User: What surface does this minibinder cover on its target, a DUF6894 domain-containing protein from Hyphomicrobiales?

Target: MGIHYFHCTDGHSLVVDRRGRVARSKRQVEGVATLVAADLMRSAPPTVEWDGWVVSVQDRKGYLVEVVPFPAGRA

Starting binder: SLEDKQIVKVRKRGDNITIILVLKKEKYPDLFEDMEDENKNRGILFIIRFDKNGKPKVFTPYSQYVSEKLKEEAEKIAKEIYEKYNQ

Backbone model:
């Protein structure tokens, strides 16, 4: 319950979520994380390799709540 | 959740295996030496990629805040998981 931040990373690069979204359950966190990952993959150049990318979900205090791997990327 | 399992995920793409690992300060206090005050994360995300020869590379978006001791422990844990998974 509360605002969560959906940062994306492969351990080297970091895409910071400065806005955040409210999520009230683990299922909502996972759903939002999947959408955030899909949006990033959709907006990026086709040459980007998404192996090893995850959504690092943090609460407002910066504690890691959940880690959601990106879906299988490049078809 | 994360603190209970240290969030371990294993992904295989071709010959590469990726282990996603979170180490928590509460469980490894000696390894979390005096990290920068502005770093408020209590769990450190590591992404460890194993090549086809089983050689690991350790990645973390917090590299400027992470001691060598913590990286070494992350690599050690990842190697143990890799060995079990690659049976």
């Amino acid at each position: 319950m509360g605002i969560h931040y959906f940062h994306c990373t492969d351990g080297h690069s970091l895409v910071v979520d400065r806005r955040g979204r409210v999520a009230r359950s683990k299922r909502q966190v996972e759903g939002v994380a999947t959408l955030v990952a899909a949006d990033l993959m959709r907006s990026a150049p086709p040459t980007v390799e998404w192996d090893g990318w995850v959504v690092s979900v943090q609460d407002r205090k910066g504690y890691l709540v959940e880690v959601v791997p990106f879906p299988a990327g490049r078809a | 959740s994360l603190e209970d399992k240290q969030i371990v995920k294993v992904r295989k793409r071709g010959d590469n295996i990726t282990i996603i690992l979170v180490l928590k300060k509460e469980k490894y206090p000696d390894l979390f030496e005096d990290m920068e005050d502005e770093n408020k994360n209590r769990g450190i995300l590591f992404i460890i990629r194993f090549d086809k020869n089983g050689k690991p590379k350790v990645f973390t978006p917090y590299s400027q805040y992470v001691s060598e001791k913590l990286k070494e422990e992350a690599e050690k844990i990842a190697k143990e998981i890799y060995e079990k998974y690659n049976q």

Reply: It covers a hydrophobic patch on and beside the target's strands (V54, L64, V67, P69), bordered by loops carrying the acidic D10 and D51. All structures and binding effects here come from computation, not experiment. Each step mutates the parent sequence, meaning the best design so far.

User: What do K9->T and Y62->G do to the binder?

Reply: They are predicted to be deleterious. K9 rests against target P69 and Y62 hydrogen-bonds to target Q58. Either loss could matter, but the variant cannot be placed reliably.

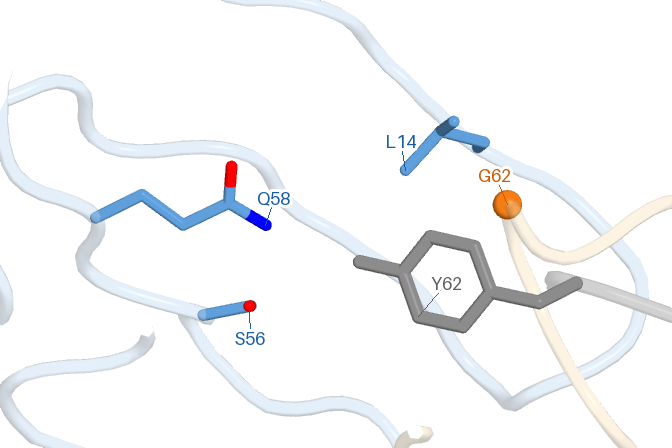
Y62->G overlaid on the parent's pose, with the old residue gray, the new one orange and target L14, S56 and Q58 blue. These views use one predicted model apiece and draw its polar contacts as dashes; the text follows the consensus of the predictions, so the two can differ.

User: And L45->S, I47->K and F59->N?

Reply: Predicted binding is far weaker, with no dependable pose. In the parent sequence, L45 meets target V67, while I47 and F59 cover the target's D10–H12 loop. Polar replacements probably undo that packing.

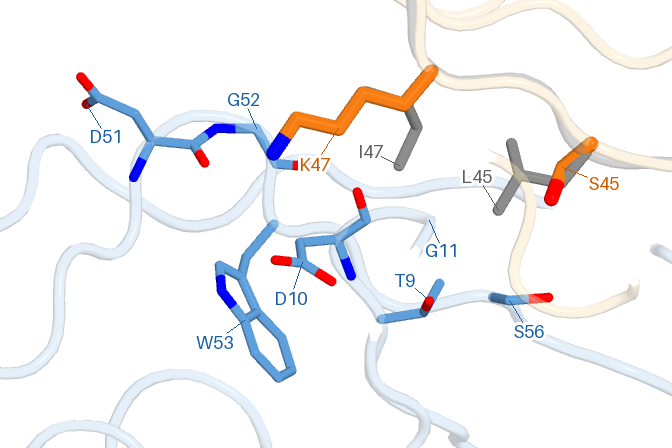
I47->K and L45->S overlaid near target D10, G11 and S56.

User: K9->A with L45->A?

Reply: This variant is predicted to bind more weakly. Its placement is uncertain, but the alanines may be too short to reach target P69 and V67.

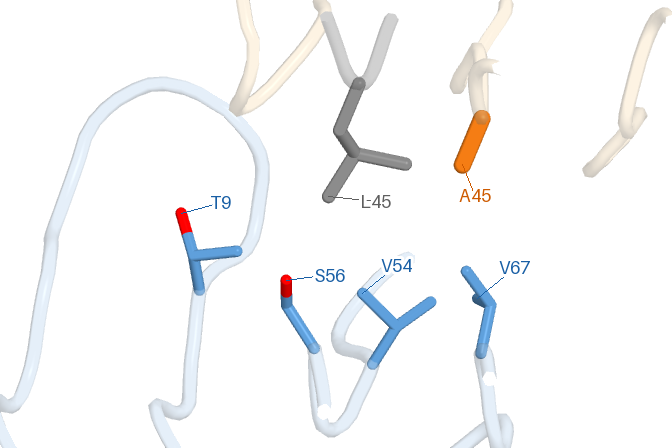
L45->A near target V54 and V67.

User: What about L2->R, N41->A and I47->A?

Reply: They are predicted to be strongly deleterious, and no clear pose emerges. L2 and N41 hardly engage the target, so I47's packing against target D10 and G11 is the likeliest loss.

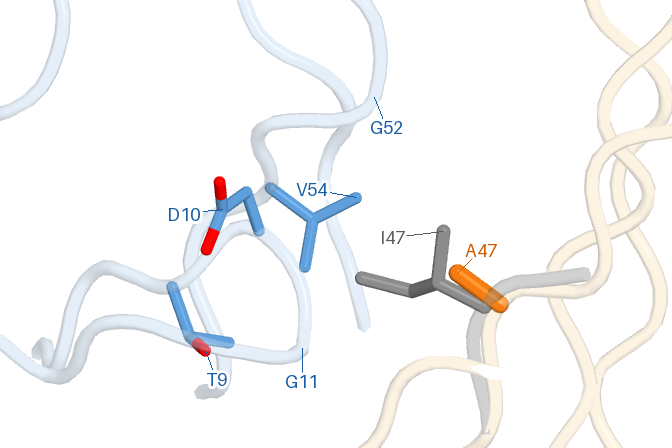
I47->A overlaid near target D10 and G11.

User: L45->K alone?

Reply: It is predicted to bind far more weakly. The new contacts are uncertain, but leucine lies against target V67, where burying a charge is probably costly.

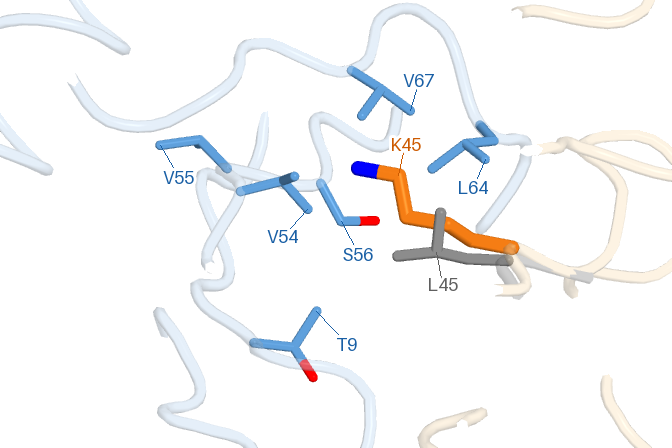
L45->K overlaid near target V54, L64 and V67.

User: I7->S, R49->N and F59->Y?

Reply: This step is predicted to be strongly deleterious. Added hydroxyls may disturb the packing of I7 on target V67 and F59 on target G11 and H12, while R49 only grazes the target. Without a reliable pose, the cause stays open.

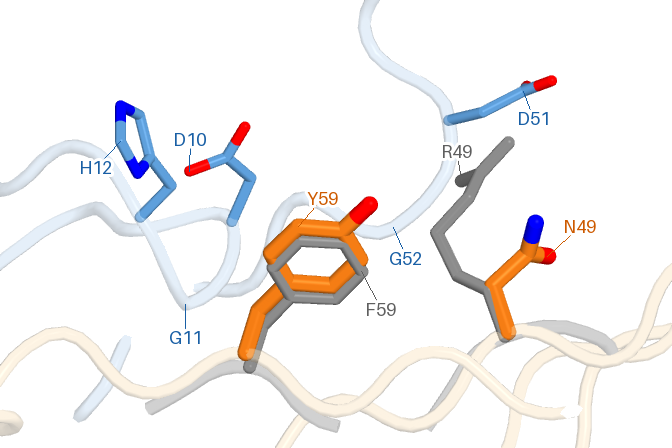
F59->Y and R49->N overlaid near target G11, H12 and D51.

User: L45->I with F59->L?

Reply: The pair is predicted to be neutral, so the starting binder remains the parent sequence. I45 touches target V54, S56 and L64 as well as V67, and L59 still covers target G11 and H12. Similar hydrophobic residues seem tolerated here.

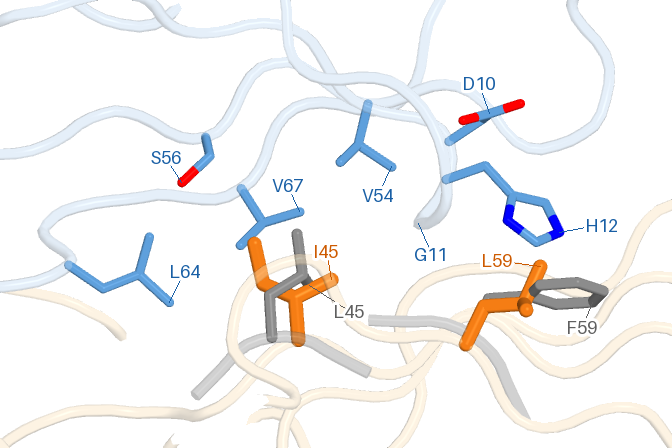
L45->I and F59->L near target V54, V67 and H12.

User: How about R49->K, F59->R and K79->R?

Reply: They are predicted to be beneficial and join the parent sequence. R59 preserves the packing on target G11 and H12 and adds a salt bridge to target D10, while K49 pairs with target D51. R79, on the binder's helix, makes no lasting contact, so charge pairing with the acidic loops is the likely explanation.

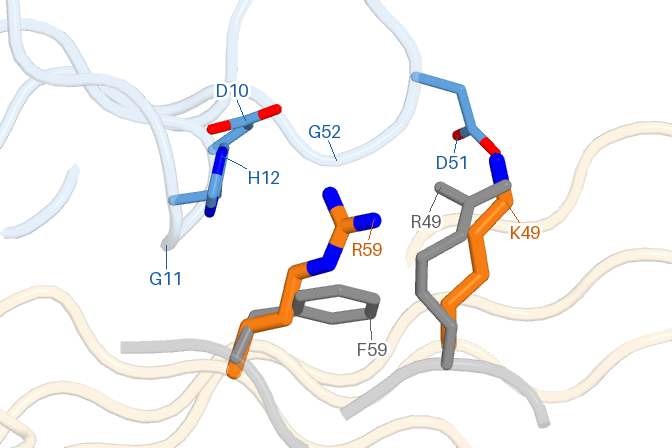
F59->R and R49->K near target D10 and D51.

User: R11->Q and N16->R?

Reply: The variant is predicted to bind more tightly, and both mutations are kept. Position 11 moves its hydrogen bond from the backbone of target F70 to that of G52, and R16 finds no steady partner. Elsewhere, binder L2 settles against target L64 through E66, perhaps outweighing the loss of K49's salt bridge.

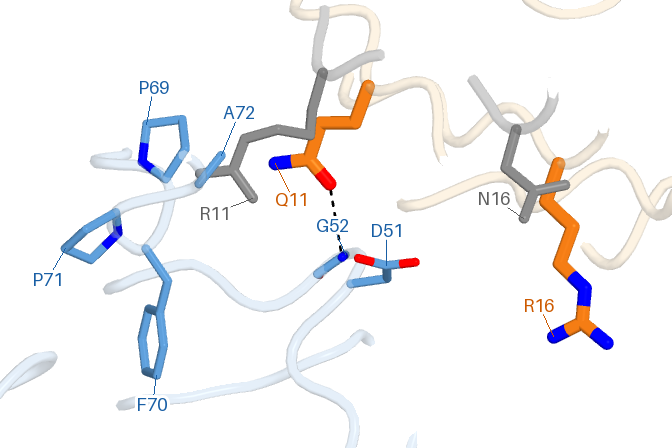
R11->Q and N16->R near target D51, G52 and F70.

User: K9->P, L45->I and P61->I?

Reply: Much weaker binding is predicted. Both isoleucines maintain their packing, but P9 only brushes target P69, and binder R59 loses its salt bridge to target D10. Proline lacks a backbone NH and may distort the binder's first strand.

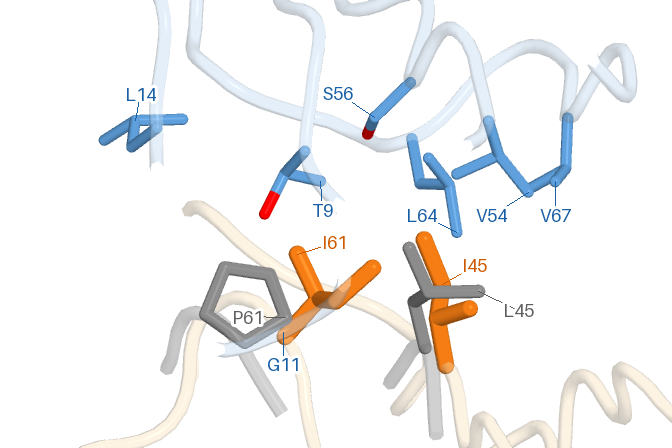
L45->I and P61->I near target V67, T9 and G11.

User: What happens with I7->V, G43->S and T60->K?

Reply: They are predicted to be neutral and are not kept. Position 7 has no steady contact before or after, and position 43 still skims target L64. K60 loses a backbone hydrogen bond to target G11, possibly offset by binder V22 reaching target V67.

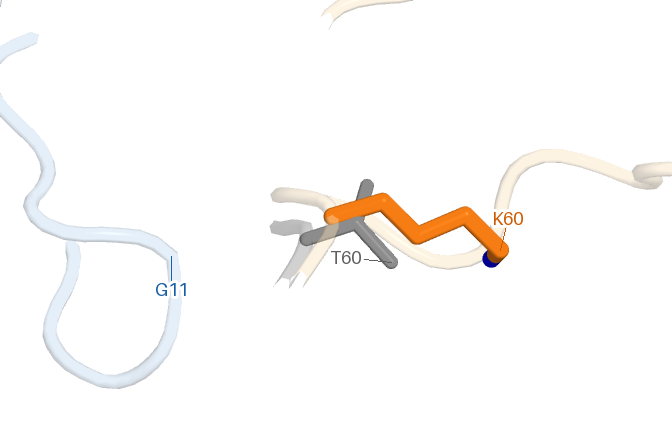
T60->K beside target G11.

User: G43->K?

Reply: This mutation is predicted to be beneficial and enters the parent sequence. Lysine lies against target L64 and hydrogen-bonds to its backbone. Its length probably supplies reach that glycine and serine lack.

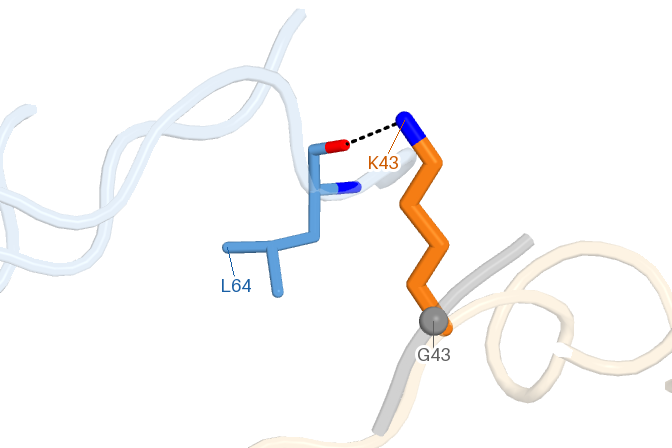
G43->K beside target L64.

User: R16->H, K49->L and R59->Y?

Reply: Together they are predicted to be strongly deleterious, leaving no trustworthy pose. In the parent sequence, K49 hydrogen-bonds to the backbone of target D51, R59 pairs with target D10, and R16 is unengaged. Removing positive charge beside these acidic loops plausibly explains the drop.

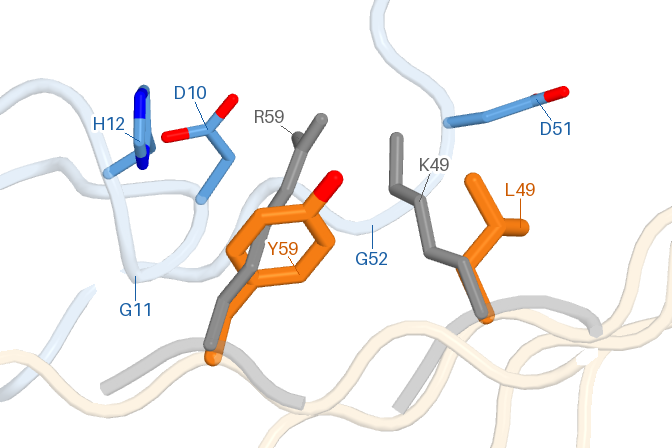
R59->Y and K49->L near target D10 and D51.

User: And R13->K, R59->K and P61->A?

Reply: The variant is predicted to bind more weakly, despite conserving charge. K13 keeps the salt bridge to target D51 but loses E49, K59 loses target D10 and H12, and A61 gives up a faint contact. Binder T60's backbone bond also goes. Arginine's longer reach and broader charged tip may matter.

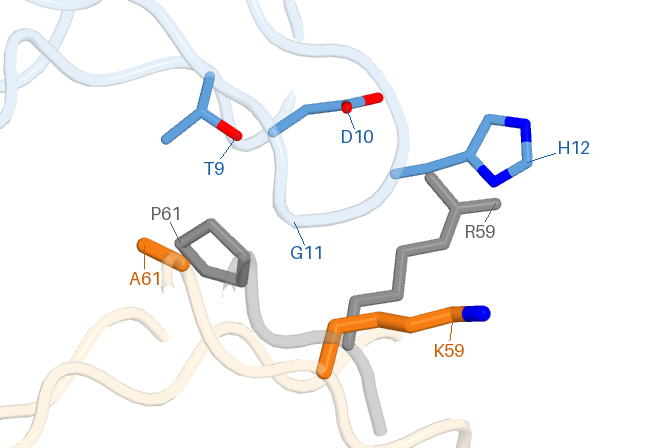
R59->K and P61->A near target T9, D10 and H12.

User: L45->V, K49->R and Y62->F?

Reply: This step is predicted to be deleterious. V45 and R49 retain their partners, and F62 trades the bond to target Q58 for packing on target H7, T9, L14 and S56. The cause is unclear, though binder V8 and V22 lose target V67 and L64, respectively.

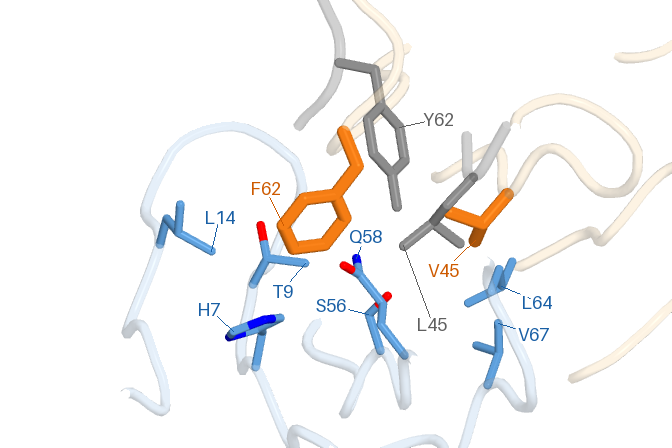
Y62->F and L45->V near target L14, Q58 and V67.

User: What does I7->F do?

Reply: It is predicted to weaken binding. F7 gains contact with target V67, but its neighbour V8 loses target V67 and P69. The ring apparently displaces a better-fitting residue.

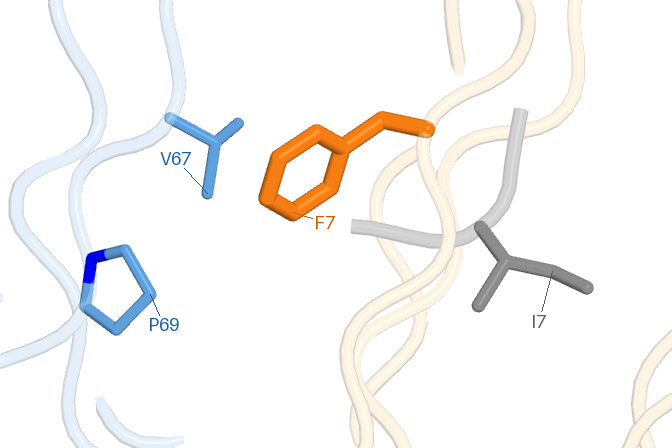
I7->F near target V67 and P69.

User: K9->E, I44->V and Y62->D?

Reply: Tighter binding is predicted, and all three carry forward. E9 rests on target P69 as lysine does, suggesting that this contact needs no positive charge. V44 stays off the target and D62 loses the bond to target Q58, so the contacts do not explain the gain.

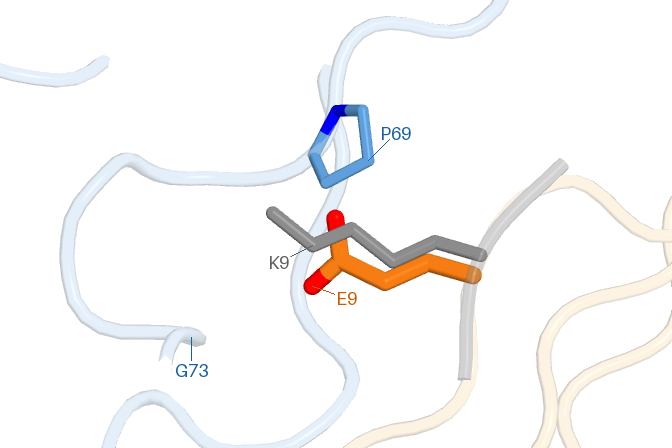
K9->E near target P69 and G73.

User: R42->Y, I47->L and T60->S?

Reply: They are predicted to be deleterious. Y42 exchanges a hydrogen bond to the backbone of target G62 for packing on Y63, and L47 shifts from target G52 to V54. S60 keeps its backbone bond to target G11, making the other two likelier causes.

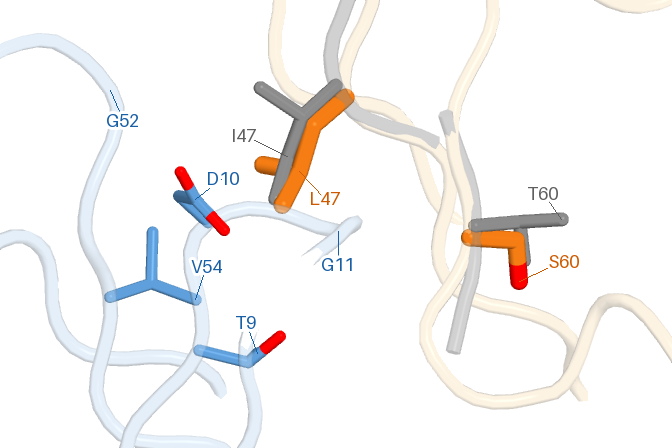
I47->L and T60->S near target G11, G52 and V54.

User: Which design comes out best?

Reply: The best is this sequence: SLEDKQIVEVQKRGDRITIILVLKKEKYPDLFEDMEDENKNRKVLFIIKFDKNGKPKVRTPDSQYVSEKLKEEAEKIAREIYEKYNQ

It carries K9->E, R11->Q, N16->R, G43->K, I44->V, R49->K, F59->R, Y62->D and K79->R. It is predicted to bind far more tightly than the starting binder, through a confidently modelled interface.

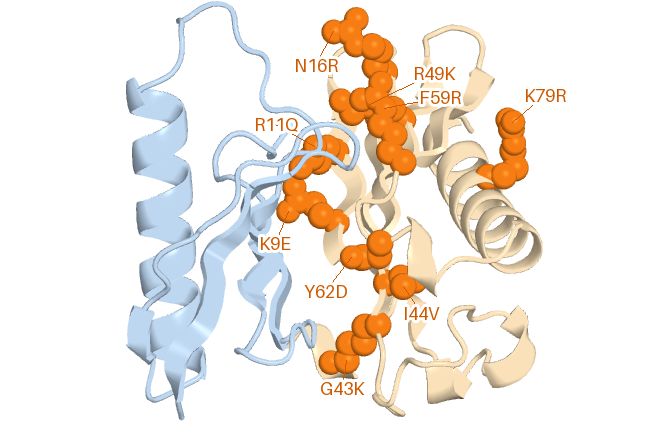
The final complex, with the target pale blue, the binder pale orange and the mutated side chains as orange spheres.

User: So what does this target want from a binder?

Reply: The predictions favor an aliphatic centre, with binder V8, I20, V22 and L45 covering target V54, L64, V67 and P69, and binder I47 against target D10 and G52. Beside the acidic loops they favor long, positive side chains: R59, R13 and R16 pair with target D10, D51 and E49, respectively. Binder Q11, R42, K49 and T60 hydrogen-bond to the target's backbone, and lysine at 43 reaches target L64.

They disfavor lysine at 45 and phenylalanine at 7. Less certainly, since these mutations come in groups, they argue against small or polar residues at 45 and 47, proline at 9, and giving up arginine at 59.